The target is a LUD domain-containing protein from Fusobacterium: MDKNILWYKNKRVEELSRILLNKEYLIYCVESLEEGKERIISLLNKDKTVALGDTWELNTEEFIERLKECKFFNYMEAGEKKEEIKRDSLTAEIAILEGEFITEDGQIVMVGDYNTSSALFGAENIIILLSENKIVKNLDIALDRVEKLKKYYKLKNEKLGNLNDGLSIGVIENGRKFNKRITLIFTLEDTGL

The starting design is a 63-residue minibinder: SNPWMPLAADEAIIDGEEVHLLLKARFNDDTGKYDYIIVKKDVDGNVKDVQDITKQQAEEFLQ

This is the structural model for those sequences.
Amino acid sequence: MDKNILWYKNKRVEELSRILLNKEYLIYCVESLEEGKERIISLLNKDKTVALGDTWELNTEEFIERLKECKFFNYMEAGEKKEEIKRDSLTAEIAILEGEFITEDGQIVMVGDYNTSSALFGAENIIILLSENKIVKNLDIALDRVEKLKKYYKLKNEKLGNLNDGLSIGVIENGRKFNKRITLIFTLEDTGL
Amino acid sequence: SNPWMPLAADEAIIDGEEVHLLLKARFNDDTGKYDYIIVKKDVDGNVKDVQDITKQQAEEFLQ
């Protein structure tokens, strides 16, 4: 990545971090997606239950094999039990999710019935992967983009076997639950759409 | 020189005041190693202190 672009992306994430810390998030920043995956793994505990949401970047065989070292709700390989195990995973001790957007006011936009349910209420602690290119000015811009991207969210759901997903939209206003429930991992490398 | 890369940020309470702690790293072309700092800011973003730290201290911050 060009040094000037890297500097710019770093400054954008650092400026947002003040707002996010005041909203009680824990924050990590990494240069690449691969470093982001390693950061996620470093935060896991073999004794904790772990779930993986409906993701763009993290749904790979390599990453999923790493999650099997924990008490992982592996609904991806569950056959006929997929829906049962996926529903049970909503209350995992740690959920690994991808955020669709984050506003400059620190609002995180989630898309999908599972992702929204897990983020807003389900898991005890969540790790949300975001990239710098997902930072948008405000909620109106974020929601407009979600609407314009609906056909791509539907294609993702088809690829993941989520044919009944209603594309719910959730907005996380802050990290204020007990014990800093929400950890954000920013990648400077662009991810997603 | 190479830019400081933010690695992590957290809040802490020091002497009864909320502060922001930013861990940053920079590759030092002269030594061939990374330098690490903790930047202390108040909640309004004002820098209050910058402390050089060891790689081991940086790794402990990231745990």
């Amino acid at each position: 990545m060009d040094k000037n672009i890297l500097w710019y992306k770093n400054k954008r994430v650092e400026e947002l971090s003040r707002i996010l810390l005041n909203k009680e998030y824990l924050i990590y920043c990494v240069e690449s997606l691969e470093e982001g995956k390693e950061r996620i793994i470093s935060l896991l505990n073999k004794d904790k239950t772990v779930a993986l949401g409906d993701t763009w970047e993290l749904n790979t065989e390599e990453f999923i094999e790493r999650l099997k070292e924990c008490k992982f709700f592996n609904y991806m390989e569950a056959g006929e039990k997929k829906e049962e195990i996926k529903r049970d995973s909503l209350t995992a001790e740690i959920a690994i999710l991808e955020g669709e957007f984050i506003t400059e006011d620190g609002q995180i936009v989630m898309v999908g019935d599972y992702n929204t349910s897990s983020a807003l209420f389900g898991a005890e602690n969540i790790i949300i992967l975001l990239s710098e290119n997902k930072i948008v000015k405000n909620l109106d811009i974020a929601l407009d983009r979600v609407e314009k991207l609906k056909k791509y969210y539907k294609l993702k759901n088809e690829k993941l076997g989520n044919l009944n997903d209603g594309l719910s939209i959730g907005v996380i206003e802050n990290g204020r639950k007990f014990n800093k429930r929400i950890t954000l991992i920013f990648t400077l490398e662009d991810t997603g759409l | 020189s190479n830019p400081w890369m933010p690695l992590a940020a957290d809040e802490a309470i020091i002497d009864g005041e909320e502060v922001h702690l930013l861990l940053k790293a920079r590759f030092n072309d002269d030594t061939g190693k990374y330098d690490y700092i903790i930047v202390k800011k108040d909640v309004d973003g004002n820098v209050k202190d910058v402390q050089d730290i060891t790689k081991q201290q940086a790794e402990e911050f990231l745990q």

The site combines a target strand, L26 to C29, with a helix carrying N10, E14, R18, L21 and N22. The binder's first strand pairs with the target strand through backbone hydrogen bonds, its second strand lies against the helix, and its own helix reaches target Y28 and R39. All structures and binding outcomes here are computed, not measured.

## Trial 1: L62→R

The replacement L62→R is predicted to be very harmful. Near the end of the binder's helix, L62 rests against target Y28 and R39 and makes a backbone hydrogen bond to Y28. With arginine, no reliable binding pose emerges, plausibly because a positive charge now sits beside R39. The starting design remains the incumbent, the best so far.

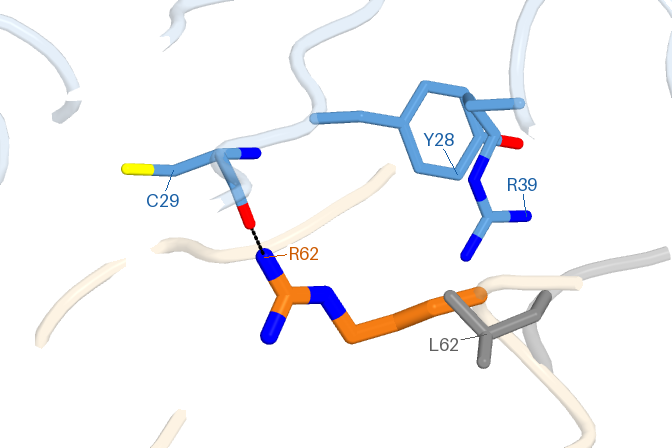
Binder L62→R beside target Y28, C29 and R39, with the old side chain gray, the new one orange and target residues blue. Here and below, any dashes link polar atoms that lie close in one sampled model; a bond that most other predictions lack is treated as absent in the text.

## Trial 2: E11→P

E11→P, in the first strand, is predicted to be helpful and gives a new incumbent. The glutamate lay against target K180. Proline touches target L21 and E24 and makes a backbone hydrogen bond to K180, although binder A9 loses its packing against target I27. A compact, uncharged ring may suit this spot better than an acid so near E24.

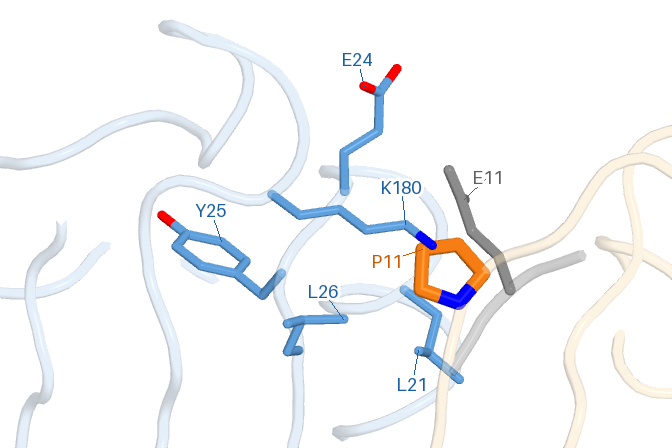
Binder E11→P among target L21, E24, Y25, L26 and K180.

## Trial 3: L62→V

Compared with the new incumbent, L62→V is predicted to be very harmful. The binder can no longer be placed with confidence. Valine is nonpolar like leucine but shorter, which suggests that packing against target Y28 and R39 depends on reach and shape as well as hydrophobicity.

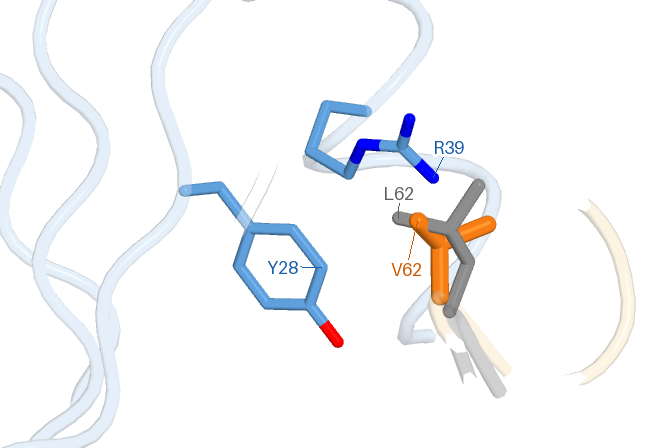
Binder L62→V with target Y28 and R39.

## Trial 4: G45→Q

In a binder loop, G45→Q is predicted to be strongly harmful. Glycine only grazes target R18, yet the glutamine variant has no dependable pose. So slight a contact does not explain the loss.

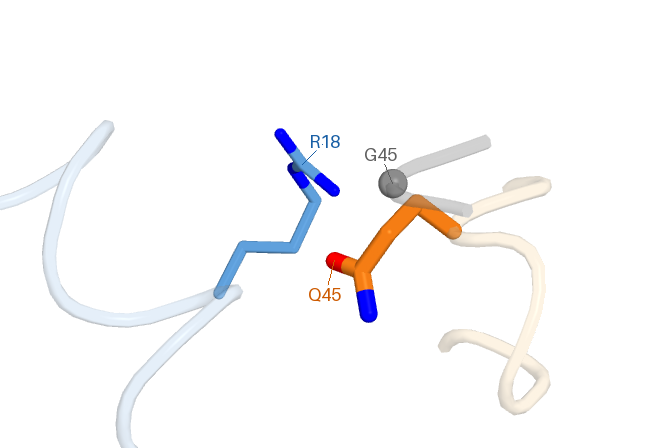
Binder G45→Q near target R18.

## Trial 5: A8→V

A8→V is predicted to be harmful. The alanine sits in the binder's pairing strand against target Y28, and with valine the pose becomes uncertain. A branched side chain may crowd the tyrosine where the strands need to approach closely.

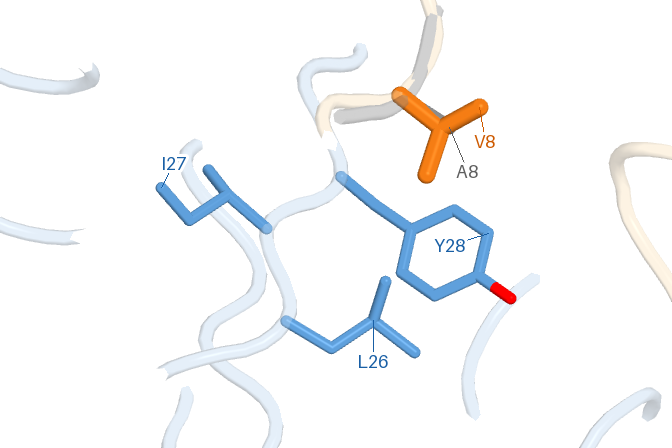
Binder A8→V opposite target L26, I27 and Y28.

## Trial 6: A9→E

One position along, A9→E is predicted to be very harmful. Alanine touches target L21 while its backbone pairs with target I27. The variant has no convincing pose, perhaps because glutamate forces both bulk and charge into a tight, largely nonpolar space.

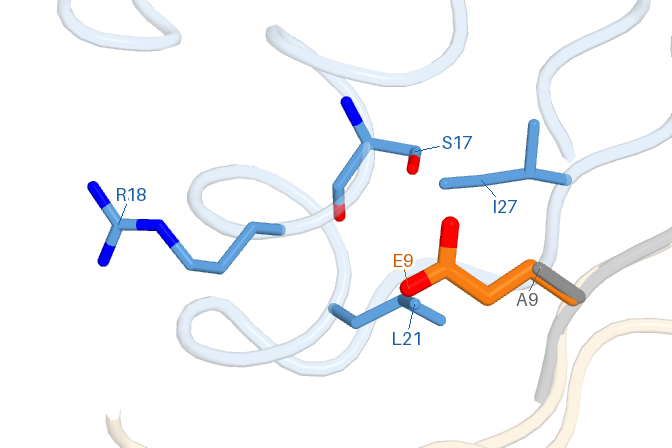
Binder A9→E, laid onto the earlier design's pose, with target S17, R18, L21 and I27.

## Trial 7: D10→K

The charge reversal D10→K is predicted to be very helpful and is carried forward. In the incumbent, this first-strand aspartate only brushes target L21 and L26, whereas lysine packs against L26. Binder P6 also gains contact with target E14, while binder P11 loses its packing against target L21 and its hydrogen bond to target K180. Lysine's long hydrocarbon stem probably suits a leucine neighbour, though the charge may also matter.

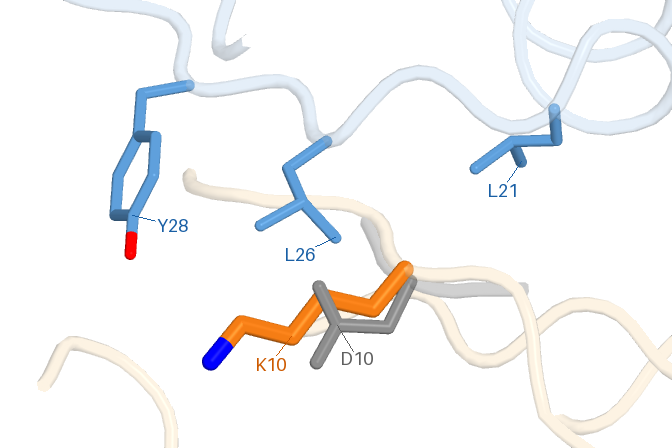
Binder D10→K with target L21, L26 and Y28.

## Trial 8: D44→I

The loop replacement D44→I is predicted to be harmful. Both side chains scarcely reach target R18, and elsewhere binder P6 loses its contact with target E14. That might reflect a small shift of the binder, but the local contacts offer no explanation.

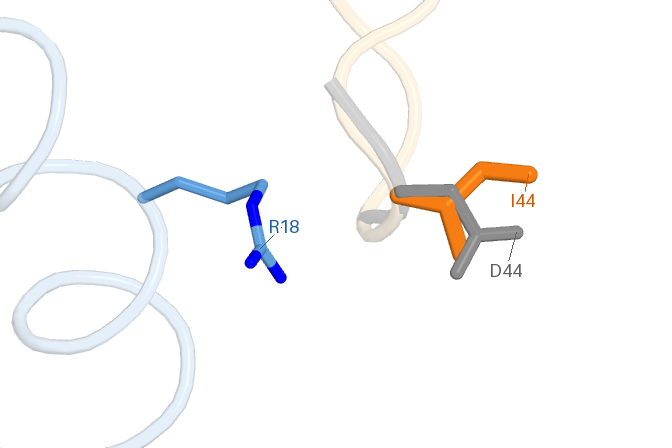
Binder D44→I near target R18.

## Trial 9: P6→L

Early in the binder's first strand, P6→L is predicted to be very helpful, and it joins the incumbent. Proline lay against target N10 and E14. Leucine keeps the E14 contact and makes a backbone hydrogen bond to N10. Further along, binder A9 regains its packing against target I27, and binder P11 meets target L26. Proline has no backbone NH, so restoring that donor may help the whole strand settle.

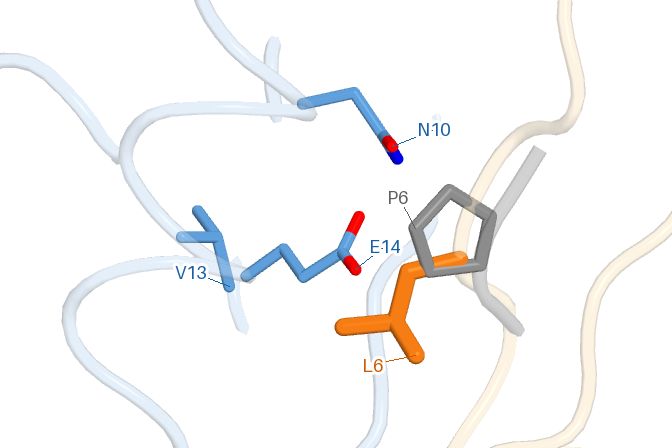
Binder P6→L beside target N10, V13 and E14.

## Trial 10: G45→D

G45→D is predicted to be harmless, with no clear gain, so the incumbent stays. Aspartate rests against target R18, which glycine hardly reached. The position can therefore accept a side chain. An acid may suit R18 better than glutamine did, although those replacements were made on different incumbents.

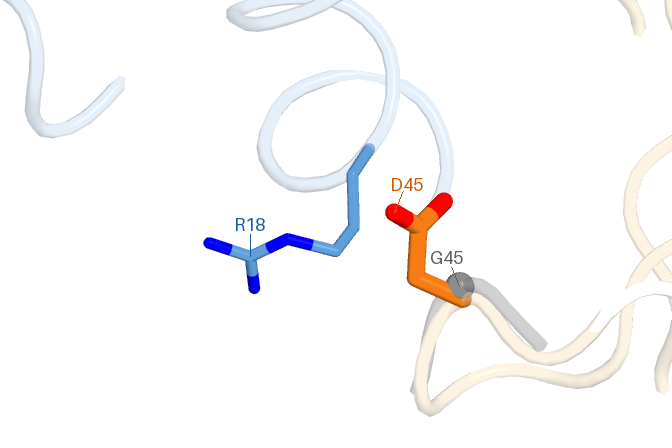
Binder G45→D near target R18.

## Trial 11: N2→E

Near the binder's N terminus, N2→E is predicted to be neutral and is not kept. In the incumbent, the asparagine has no consistent target partner, while glutamate forms a salt bridge with target K3. Such a pair may add little on a loop where water competes for both charges.

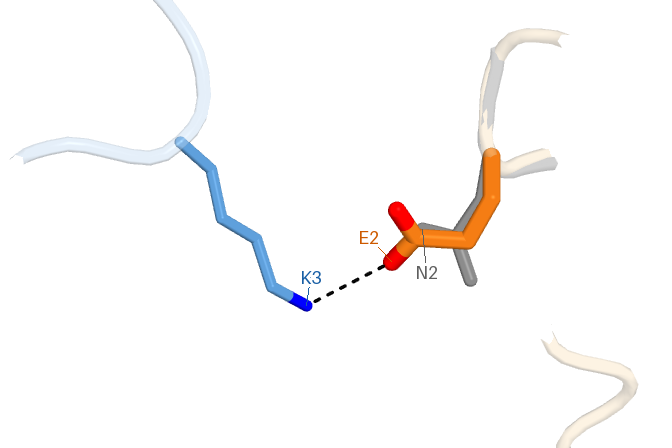
Binder N2→E with target K3.

## Trial 12: A9→Y

A9→Y is predicted to be severely harmful. Tyrosine keeps alanine's contacts with target L21 and I27, including the backbone pairing, and adds target S17 and R18. Binder K10 also gains packing and a hydrogen bond with target Y28. However, binder H20 loses its contact with target R18, and binder V43 loses its backbone hydrogen bond to target N22. The ring seems to make room by displacing its neighbours, so new contacts need not mean a better fit.

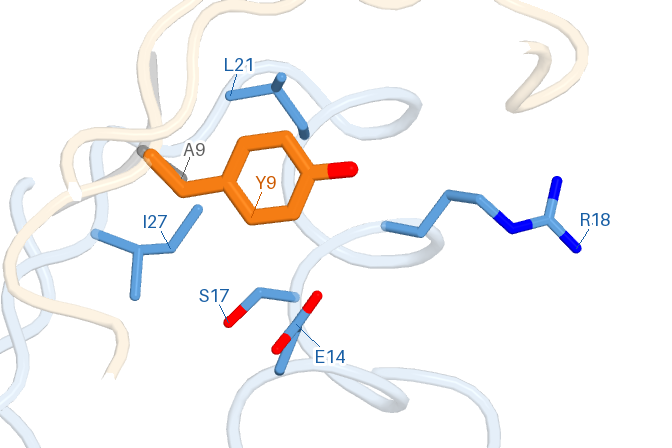
Binder A9→Y among target E14, S17, R18, L21 and I27.

## Trial 13: D44→F

The replacement D44→F is predicted to be harmless but no improvement, leaving the incumbent in place. Like aspartate, phenylalanine only skims target R18. Since a large nonpolar group is tolerated, neither hydrophobicity nor loss of charge readily explains the earlier isoleucine result.

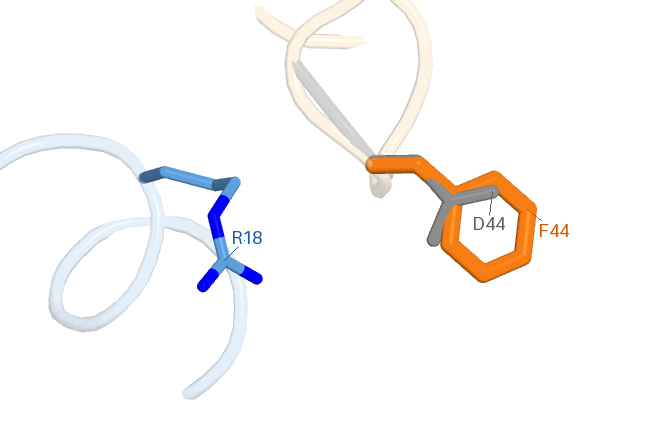
Binder D44→F near target R18.

## Trial 14: L6→V

At binder position 6, L6→V is predicted to be neutral, and leucine stays. Valine preserves both the backbone hydrogen bond to target N10 and the packing against target E14. This supports the idea that the earlier gain owes more to removing proline than to leucine's particular shape.

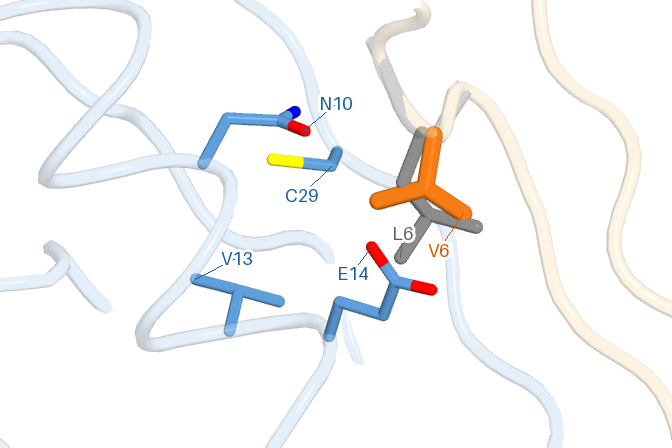
Binder L6→V with target N10, V13, E14 and C29.

## Trial 15: P3→Y

P3→Y, in the binder's opening loop, is predicted to be harmless, without displacing the incumbent. Proline lies against target W7. Tyrosine keeps that contact, reaches target K3 and N4, and hydrogen-bonds to N4. As at position 2, extra contacts at this edge appear to add little.

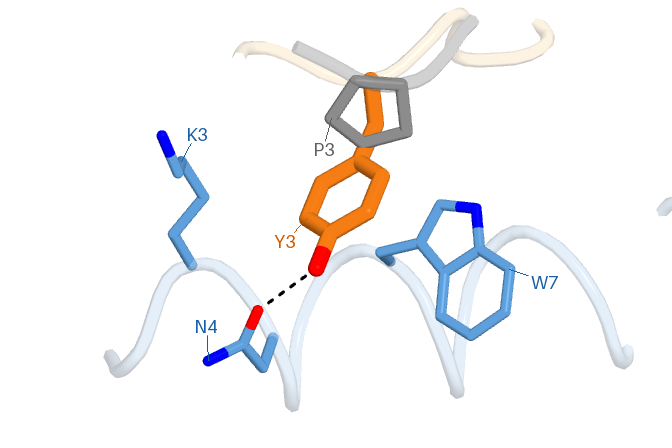
Binder P3→Y beside target K3, N4 and W7.

## The best design and its lessons

The best design carries E11→P, D10→K and P6→L, and is predicted to be far better than the start: SNPWMLLAAKPAIIDGEEVHLLLKARFNDDTGKYDYIIVKKDVDGNVKDVQDITKQQAEEFLQ

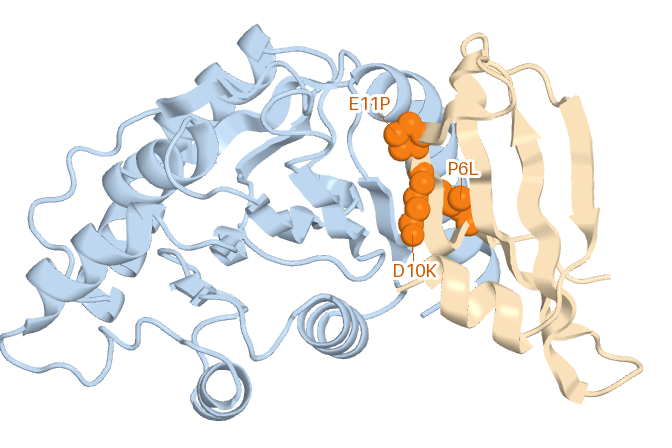
The whole final complex, with the target pale blue, the binder pale orange and the side chains that differ from the start as orange spheres.

The predictions favor a binder strand that pairs closely with the target's, with binder L7 and A9 bonded through the backbone to target C29 and I27. Along that strand, they favor leucine or valine over proline at position 6, small alanines at 8 and 9, lysine over aspartate at 10 beside target L26, and proline over glutamate at 11. In the binder's helix, they favor leucine at 62 against target Y28 and R39.

The modelled interface also includes binder M5, H20, L22 and V43 against the target helix, and salt bridges from binder K24 and K41 to target E14, though no trial tests these positions.

The predictions disfavor added bulk at binder positions 8 and 9, and arginine or valine at 62. Loop positions 44 and 45 tolerate phenylalanine and aspartate respectively, but isoleucine at 44 and glutamine at 45 fare poorly. Extra contacts from positions 2 and 3 bring no clear predicted benefit.